# Side-chain preferences of a minibinder against a CHAT domain protein

A glycine near the end of the target chain offers its backbone for hydrogen bonding with a binder strand, between hydrophobic side chains and a partly charged helix. The target is a CHAT domain-containing protein from Gammaproteobacteria. All structures and changes in binding described here come from computation, not experiment.

Target sequence: MVMRGGDYSGALRQLNMNWQTLPGSLEELSALEKLFKETNPRIYKQAEATEAHLQSLNEKGLLAQHRYLVFSAHGYLSSEVPALSSIVLGQVNNPPNIDGYVTAGEWPGYDLKSDLMVLSACETGLGKNIGGEGVIGLPYALYVAGNKNTLLTLWTISDTATTKFITSFFKKLKAGMGQIEALTATKREFLRDNKFSSPLYWAAFVLYGV

Starting binder: MKFEKNEIYLLTIKLGSEKPKIYRVRVLEVKESKKFIVVFVEALLDDDGNVIDEIENVLLLFYDAIVSYEKV

Folding the sequences together gives this model.
Amino acid sequence: MVMRGGDYSGALRQLNMNWQTLPGSLEELSALEKLFKETNPRIYKQAEATEAHLQSLNEKGLLAQHRYLVFSAHGYLSSEVPALSSIVLGQVNNPPNIDGYVTAGEWPGYDLKSDLMVLSACETGLGKNIGGEGVIGLPYALYVAGNKNTLLTLWTISDTATTKFITSFFKKLKAGMGQIEALTATKREFLRDNKFSSPLYWAAFVLYGV
Amino acid sequence: MKFEKNEIYLLTIKLGSEKPKIYRVRVLEVKESKKFIVVFVEALLDDDGNVIDEIENVLLLFYDAIVSYEKV
């Protein structure tokens, strides 16, 4: 399952946060859809990428049917209040009691059966590290929900780089490669690509094993 | 579990539905209270201890991912 590019226009005014609109890149969706076409992948984008919709899928037992979950949506990683670390979904036209932030405190109420969740647009505050309180809170909460491993970004990278990385990574997983080996091989591909050889592109991706 | 920072271990790691695999790692950080380590993974090993793949990557492992460990 892929959720991508929620509507964030309302969030900036309510939480005093500046969320950039993530471009609705059809390239990542098309590449993943083609790669997994025989498994009938479920894709939710823009107005469909909402917390209310995610809750509905969970209540129907549909989230638990996915081995892989991909969120190409903003992630907020808070060291000051780790329970507020969130996947940020659509901020427009939410029903009462839904704010579009799926927090580390809320994820344990979900029922997941995934081997891996990918959070490809997470942002950290300055001075955060791999083992920081704000960073580990989401992977642990997702494990309590029934997800095993989490691949997340420590900082935002370009949409083109994200698309290339995630597509290459999932291609290796589909070929039967293990998650550690697939991640490493994808980082090696970036090192060899003159456009993406900087650690700013490939070092952002960190695997949290549970 | 008892891990020591900057020491090398053979870890048997089980990630989700994958079969357990043996890795040689250097421990970069230990957080006993949160039950995780940060590791530099040096290699994937076969059952005889031969290097199958040189892995040069940093990741975080919660103790639940670690089936067994041995200090080298």

Each round mutates the best design so far, called the template. The binder has 72 residues, so higher numbers belong to the target, as does R67.

## 1. S17→V and L44→E

The mutations S17→V and L44→E are predicted to be harmful. In a binder loop, S17 hydrogen-bonds to target R67 and D115, whereas valine merely rests against D115. On strand 3, glutamate replaces a leucine packed against E181, bringing like charges together. Either change could explain the decline.

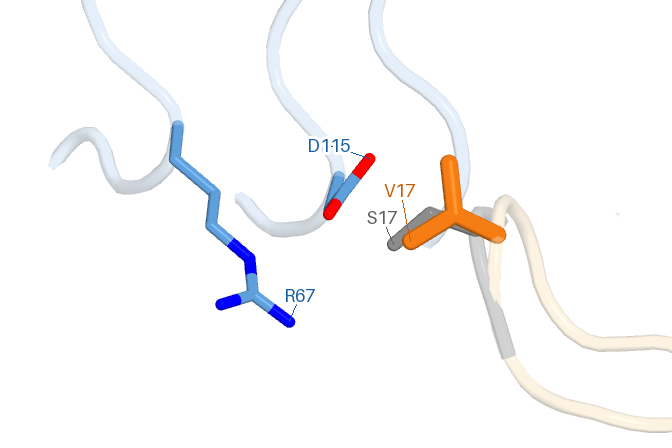
S17→V beside target R67 and D115, with the old side chain gray, the new one orange and target residues blue. Each close-up shows one of several predicted models, with close polar atoms joined by dashes; the description keeps to bonds found in a majority of the models.

## 2. E56→Y and L61→R

With E56→Y and L61→R, predicted affinity falls steeply. Both original residues lie on strand 5 and only graze the target, at R188 and G209 respectively. The variant cannot be placed reliably, and those slight contacts do not explain why.

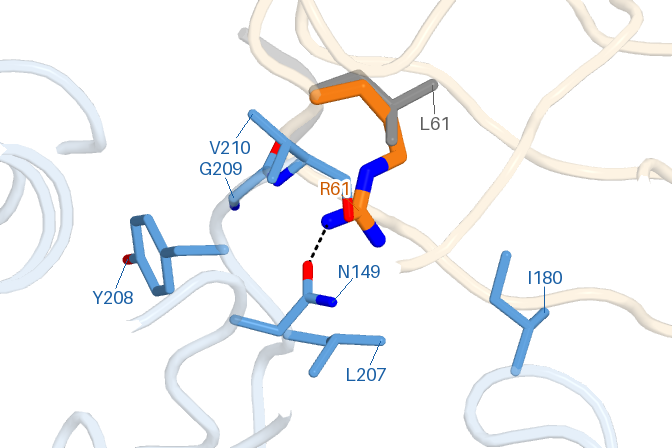
L61→R near target N149, I180 and L207 to V210.

## 3. K31→N and N57→D

K31→N with N57→D is predicted to be helpful and gives the new template. On strand 5, N57 hydrogen-bonds to T184 and K187 of the target helix; aspartate instead forms a salt bridge with K187. This charge pairing is the likelier cause, since position 31 makes no stable contact, although neither mutation is tested alone.

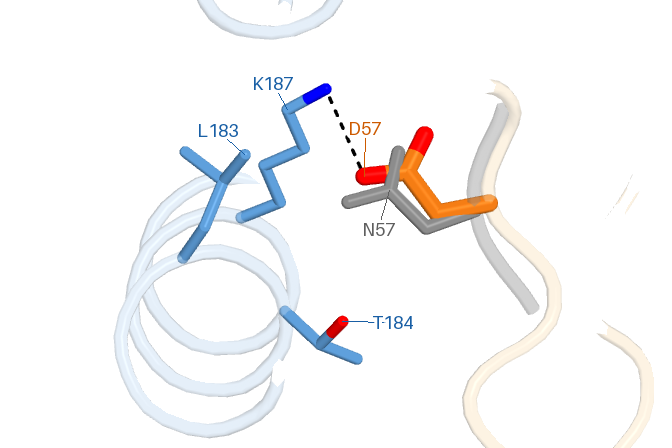
N57→D beside target L183, T184 and K187.

## 4. E18→R and F62→V

After E18→R and F62→V, the modelled interface deteriorates severely. Loop residue E18 hydrogen-bonds to the Q179 backbone, while F62 on strand 5 lies against Y140 and V210. Losing either interaction could matter, but the variant has no dependable bound arrangement to inspect.

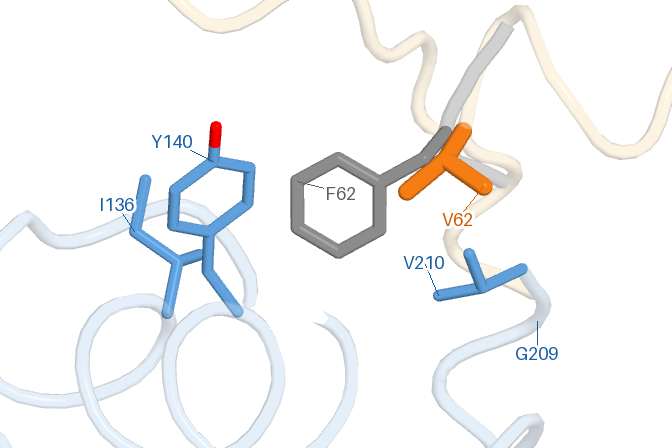
F62→V, superimposed on the template's pose, near target I136, Y140, G209 and V210.

## 5. S17→H and F62→V

Combining S17→H with F62→V is predicted to be very harmful. Histidine keeps a hydrogen bond to D115 but loses target R67. Valine preserves the backbone bond to G209 and still touches V210, yet appears too short to reach Y140. Backbone pairing thus survives while side-chain contacts thin out.

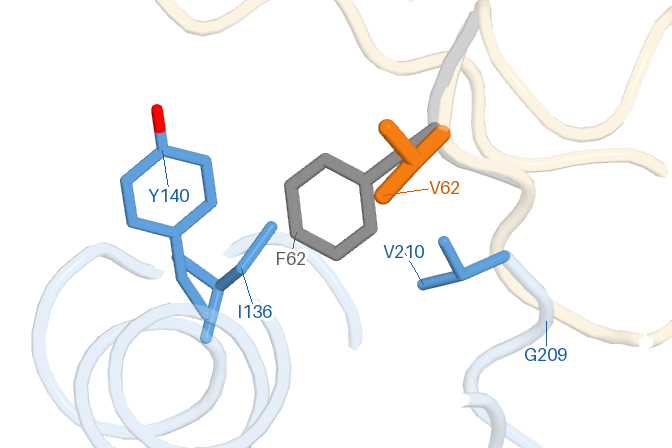
F62→V among target I136, Y140, G209 and V210.

## 6. L59→I and D64→P

With L59→I and D64→P, predicted affinity rises, and both join the template. On strand 5, isoleucine retains contact with I180 but gives up L207. In the following loop, proline loses aspartate's hydrogen bond to Y143 and nestles against Y143 and V210. It may stiffen the loop and suit these nonpolar surfaces, though its contribution cannot be separated from isoleucine's.

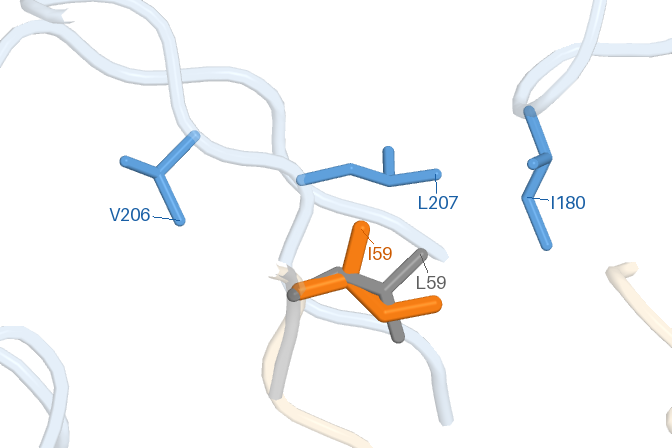
L59→I near target I180, V206 and L207.

## 7. E29→D and K34→E

The modelled interface deteriorates with E29→D and K34→E. The template's loop residue K34 forms a salt bridge with E133, which glutamate forfeits while still touching I136. On strand 2, previously peripheral position 29 now holds negative charge near E133. Both changes suggest that acids suit this region poorly.

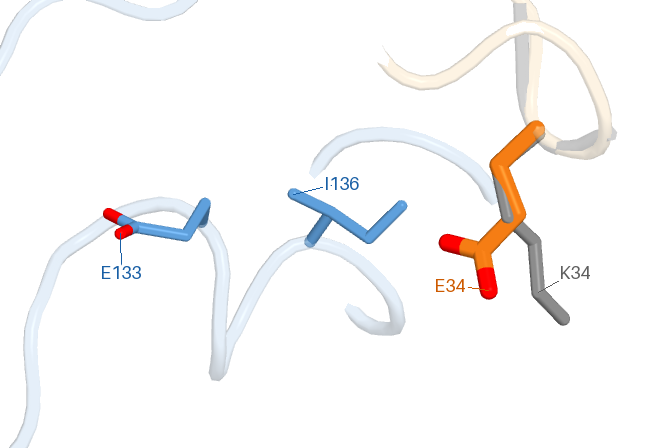
K34→E beside target E133 and I136.

## 8. L60→W and L61→S

L60→W and L61→S together lower predicted affinity sharply. Tryptophan maintains strand 5's backbone bonds to L207 and G209, but exchanges I130 for G132, I136 and V206. Binder K34 loses its contacts, perhaps crowded out by the ring. Serine, like leucine before it, scarcely meets G209, so any effect there may involve the binder's fold.

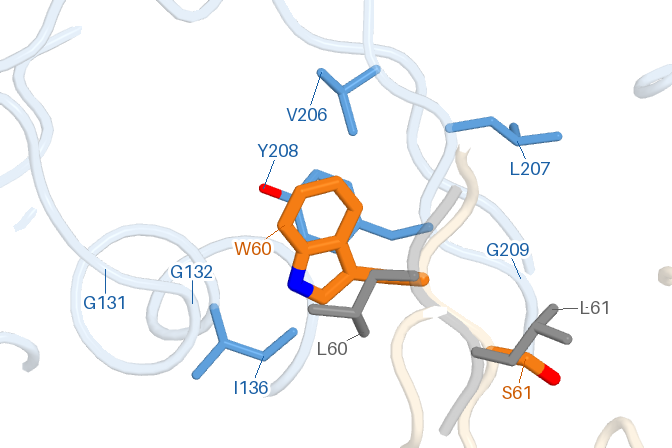
L60→W and L61→S near target G132, I136 and V206 to G209.

## 9. L15→E and F62→M

The pair L15→E and F62→M is predicted to be highly harmful. Loop residue L15 normally sits against N149 and I180, where a charge may be costly to bury, and methionine removes the ring that meets Y140. The variant's placement is too uncertain to distinguish these explanations.

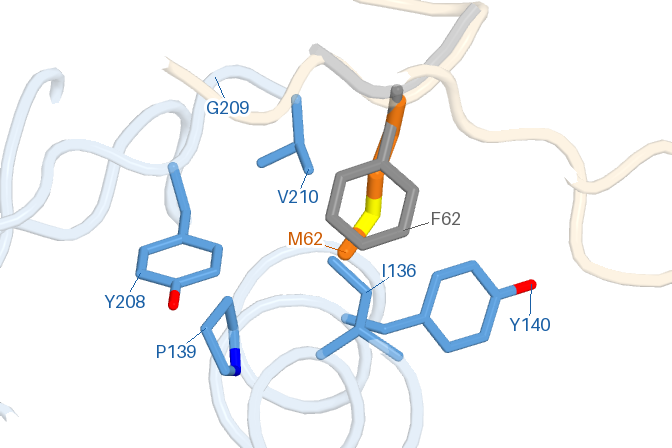
F62→M near target I136, P139, Y140 and V210.

## 10. Y23→W and K34→G

Under Y23→W and K34→G, the modelled interface deteriorates greatly. On strand 2, tryptophan still touches I180 but lacks tyrosine's hydrogen bond to E181. Glycine removes the E133 salt bridge and I136 contact, and may loosen its loop. Polar contacts therefore disappear in separate parts of the site.

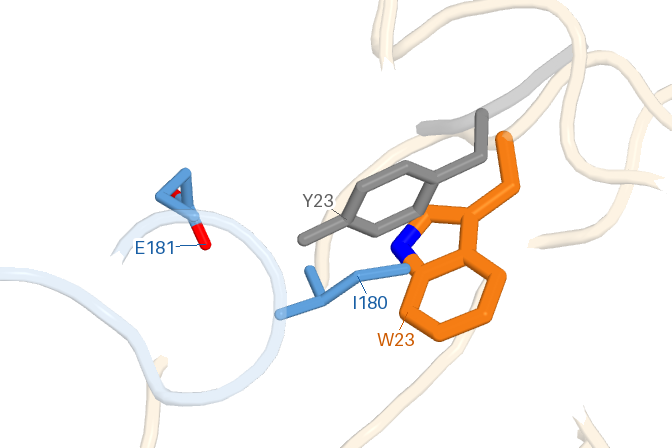
Y23→W beside target I180 and E181.

## 11. F36→Y and F62→L

Predicted affinity falls with F36→Y and F62→L. On strand 3, tyrosine keeps I136 but leaves G131. Leucine retains phenylalanine's partners, Y140 and V210, though it may fill the space less well. The binder also loses the K34 salt bridge and P64's contact with V210, so the cost may be indirect.

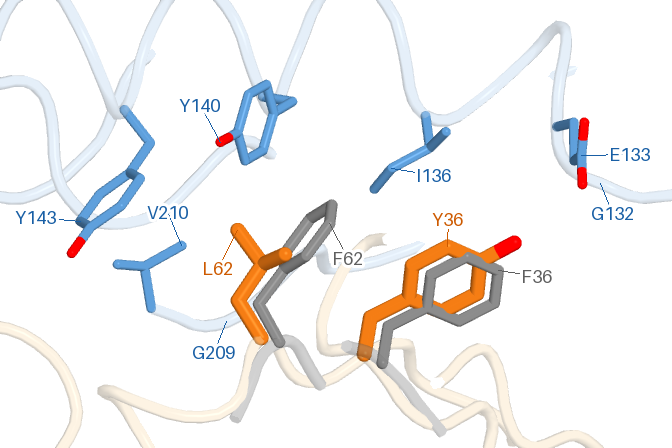
F62→L and F36→Y near target E133, I136, Y140 and V210.

## 12. K21→I and L60→F

K21→I with L60→F is predicted to be strongly harmful. Isoleucine removes strand 2's salt bridge to E181. Phenylalanine, like tryptophan earlier, leaves I130 for G132 and V206, and binder K34 again disengages. The repetition suggests that rings fit position 60 poorly, although each comes with another mutation.

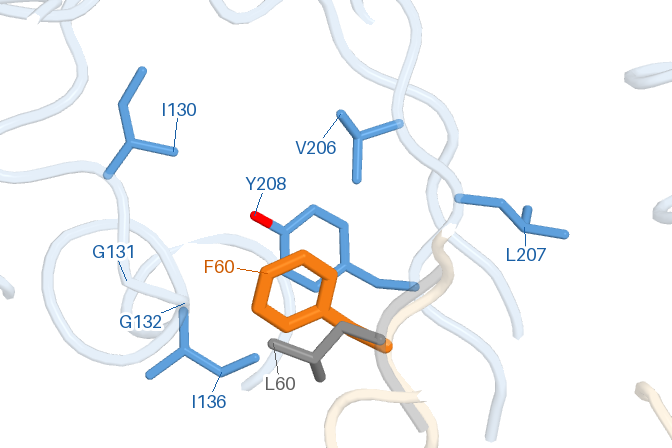
L60→F among target I130, G132, V206 and Y208.

## 13. F36→Y and D53→L

F36→Y with D53→L is predicted to be harmless but brings no clear gain, so the template stands. This time tyrosine keeps both G131 and I136 and hydrogen-bonds to the G131 backbone. On strand 4, leucine trades the R188 salt bridge for contact with E181. A new bond from binder I55's backbone to R188 may compensate.

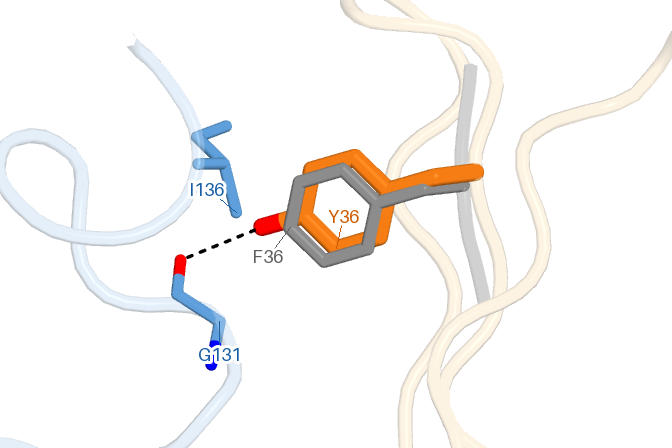
F36→Y beside target G131 and I136.

## 14. D53→Q and F62→W

With D53→Q and F62→W, predicted affinity holds roughly level, and the template is retained. Tryptophan adds I136, P139 and Y208 to phenylalanine's contacts. Glutamine surrenders the R188 salt bridge, which binder E56 takes over. Both mutations may be neutral, or their effects may cancel.

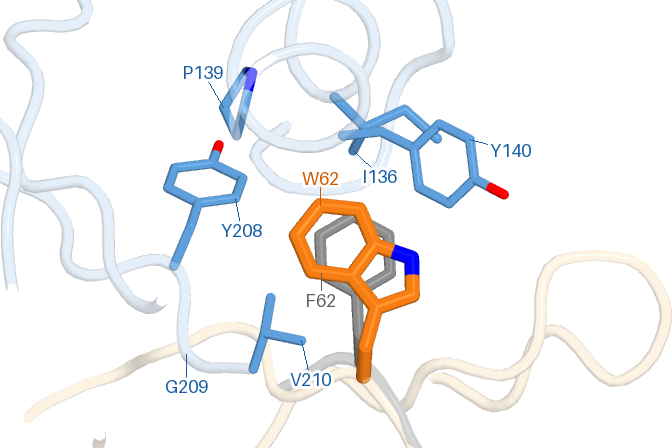
F62→W among target I136, P139, Y140, Y208 and V210.

## 15. E18→Q and F62→E

E18→Q and F62→E make the modelled interface deteriorate markedly. Glutamine preserves the contacts with G178 and Q179 while removing a like charge near E181. Suspicion therefore falls on E62, which loses Y140 and brings a carboxylate into largely hydrophobic surroundings.

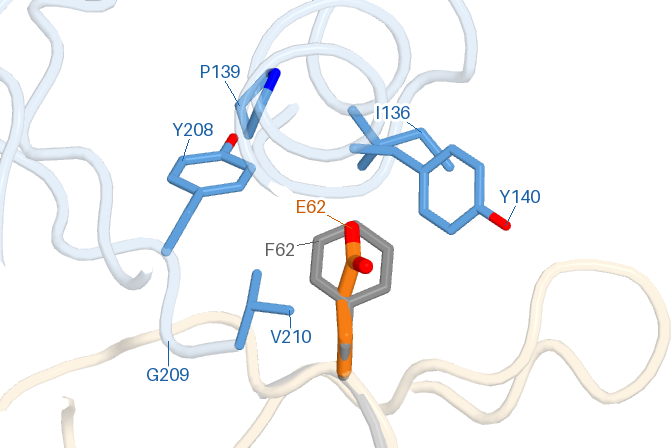
F62→E near target I136, Y140, Y208 and V210.

## 16. G16→K and I59→K

Predicted affinity drops steeply with G16→K and I59→K. Loop residue G16 hardly meets the target, whereas lysine forms a salt bridge with D115. K59 extends beyond I180 to L207 and V210. These gains may be outweighed by burying charge and disturbing the loop: L15 leaves N149 and I180, and S17 loses target R67.

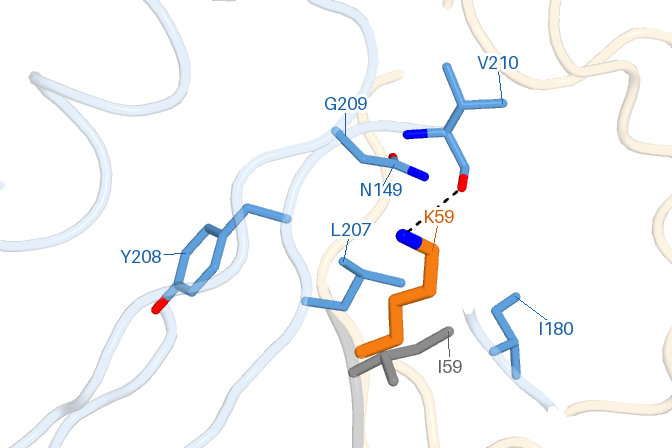
I59→K among target I180, L207 and V210.

## 17. G16→Q and L61→I

Together, G16→Q and L61→I are predicted to be very harmful. Glutamine settles against D115 and K148, but neighbouring S17 loses its backbone bond to D115. Position 61 still only brushes G209. Both replacements of G16 coincide with lost S17 bonds, suggesting that this loop depends on glycine's small size or flexibility.

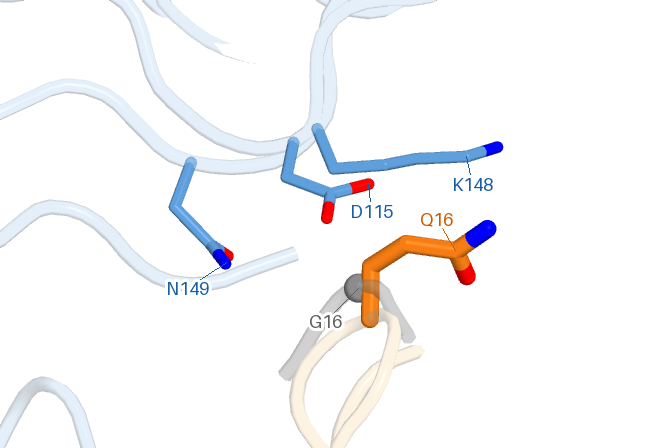
G16→Q beside target D115, K148 and N149.

## The final design and what the target favors

The best design comes from round 6 and carries K31→N, N57→D, L59→I and D64→P. Its modelled interface is much better than the starting one and is predicted with confidence.

Final binder: MKFEKNEIYLLTIKLGSEKPKIYRVRVLEVNESKKFIVVFVEALLDDDGNVIDEIEDVILLFYPAIVSYEKV

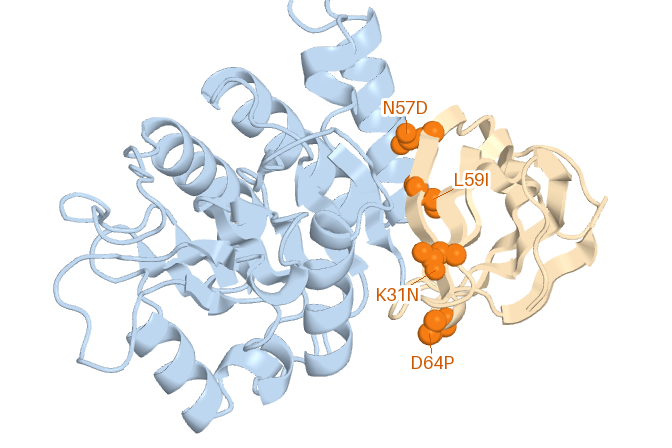
The final complex, with the target pale blue, the binder pale orange and side chains that differ from the start as orange spheres.

The predictions favor a binder strand whose backbone pairs with target L207 and G209 through positions 60 and 62. Leucine suits position 60, and a large aromatic residue reaching Y140, phenylalanine or possibly tryptophan, suits 62. Around them, the favored combination is aspartate at 57 facing K187, isoleucine at 59 against I180, and proline at 64 against Y143 and V210.

Further out, the predictions support hydrophobic L15, compact G16, hydrogen-bonding S17 and Y23, and lysines at 21 and 34 opposite E181 and E133. Position 53 appears adaptable. They disfavor added acids near those target glutamates, charges at 15, 59 or 62, valine at 62, rings at 60, and replacement of L61. Because every round pairs mutations, these preferences remain inferences.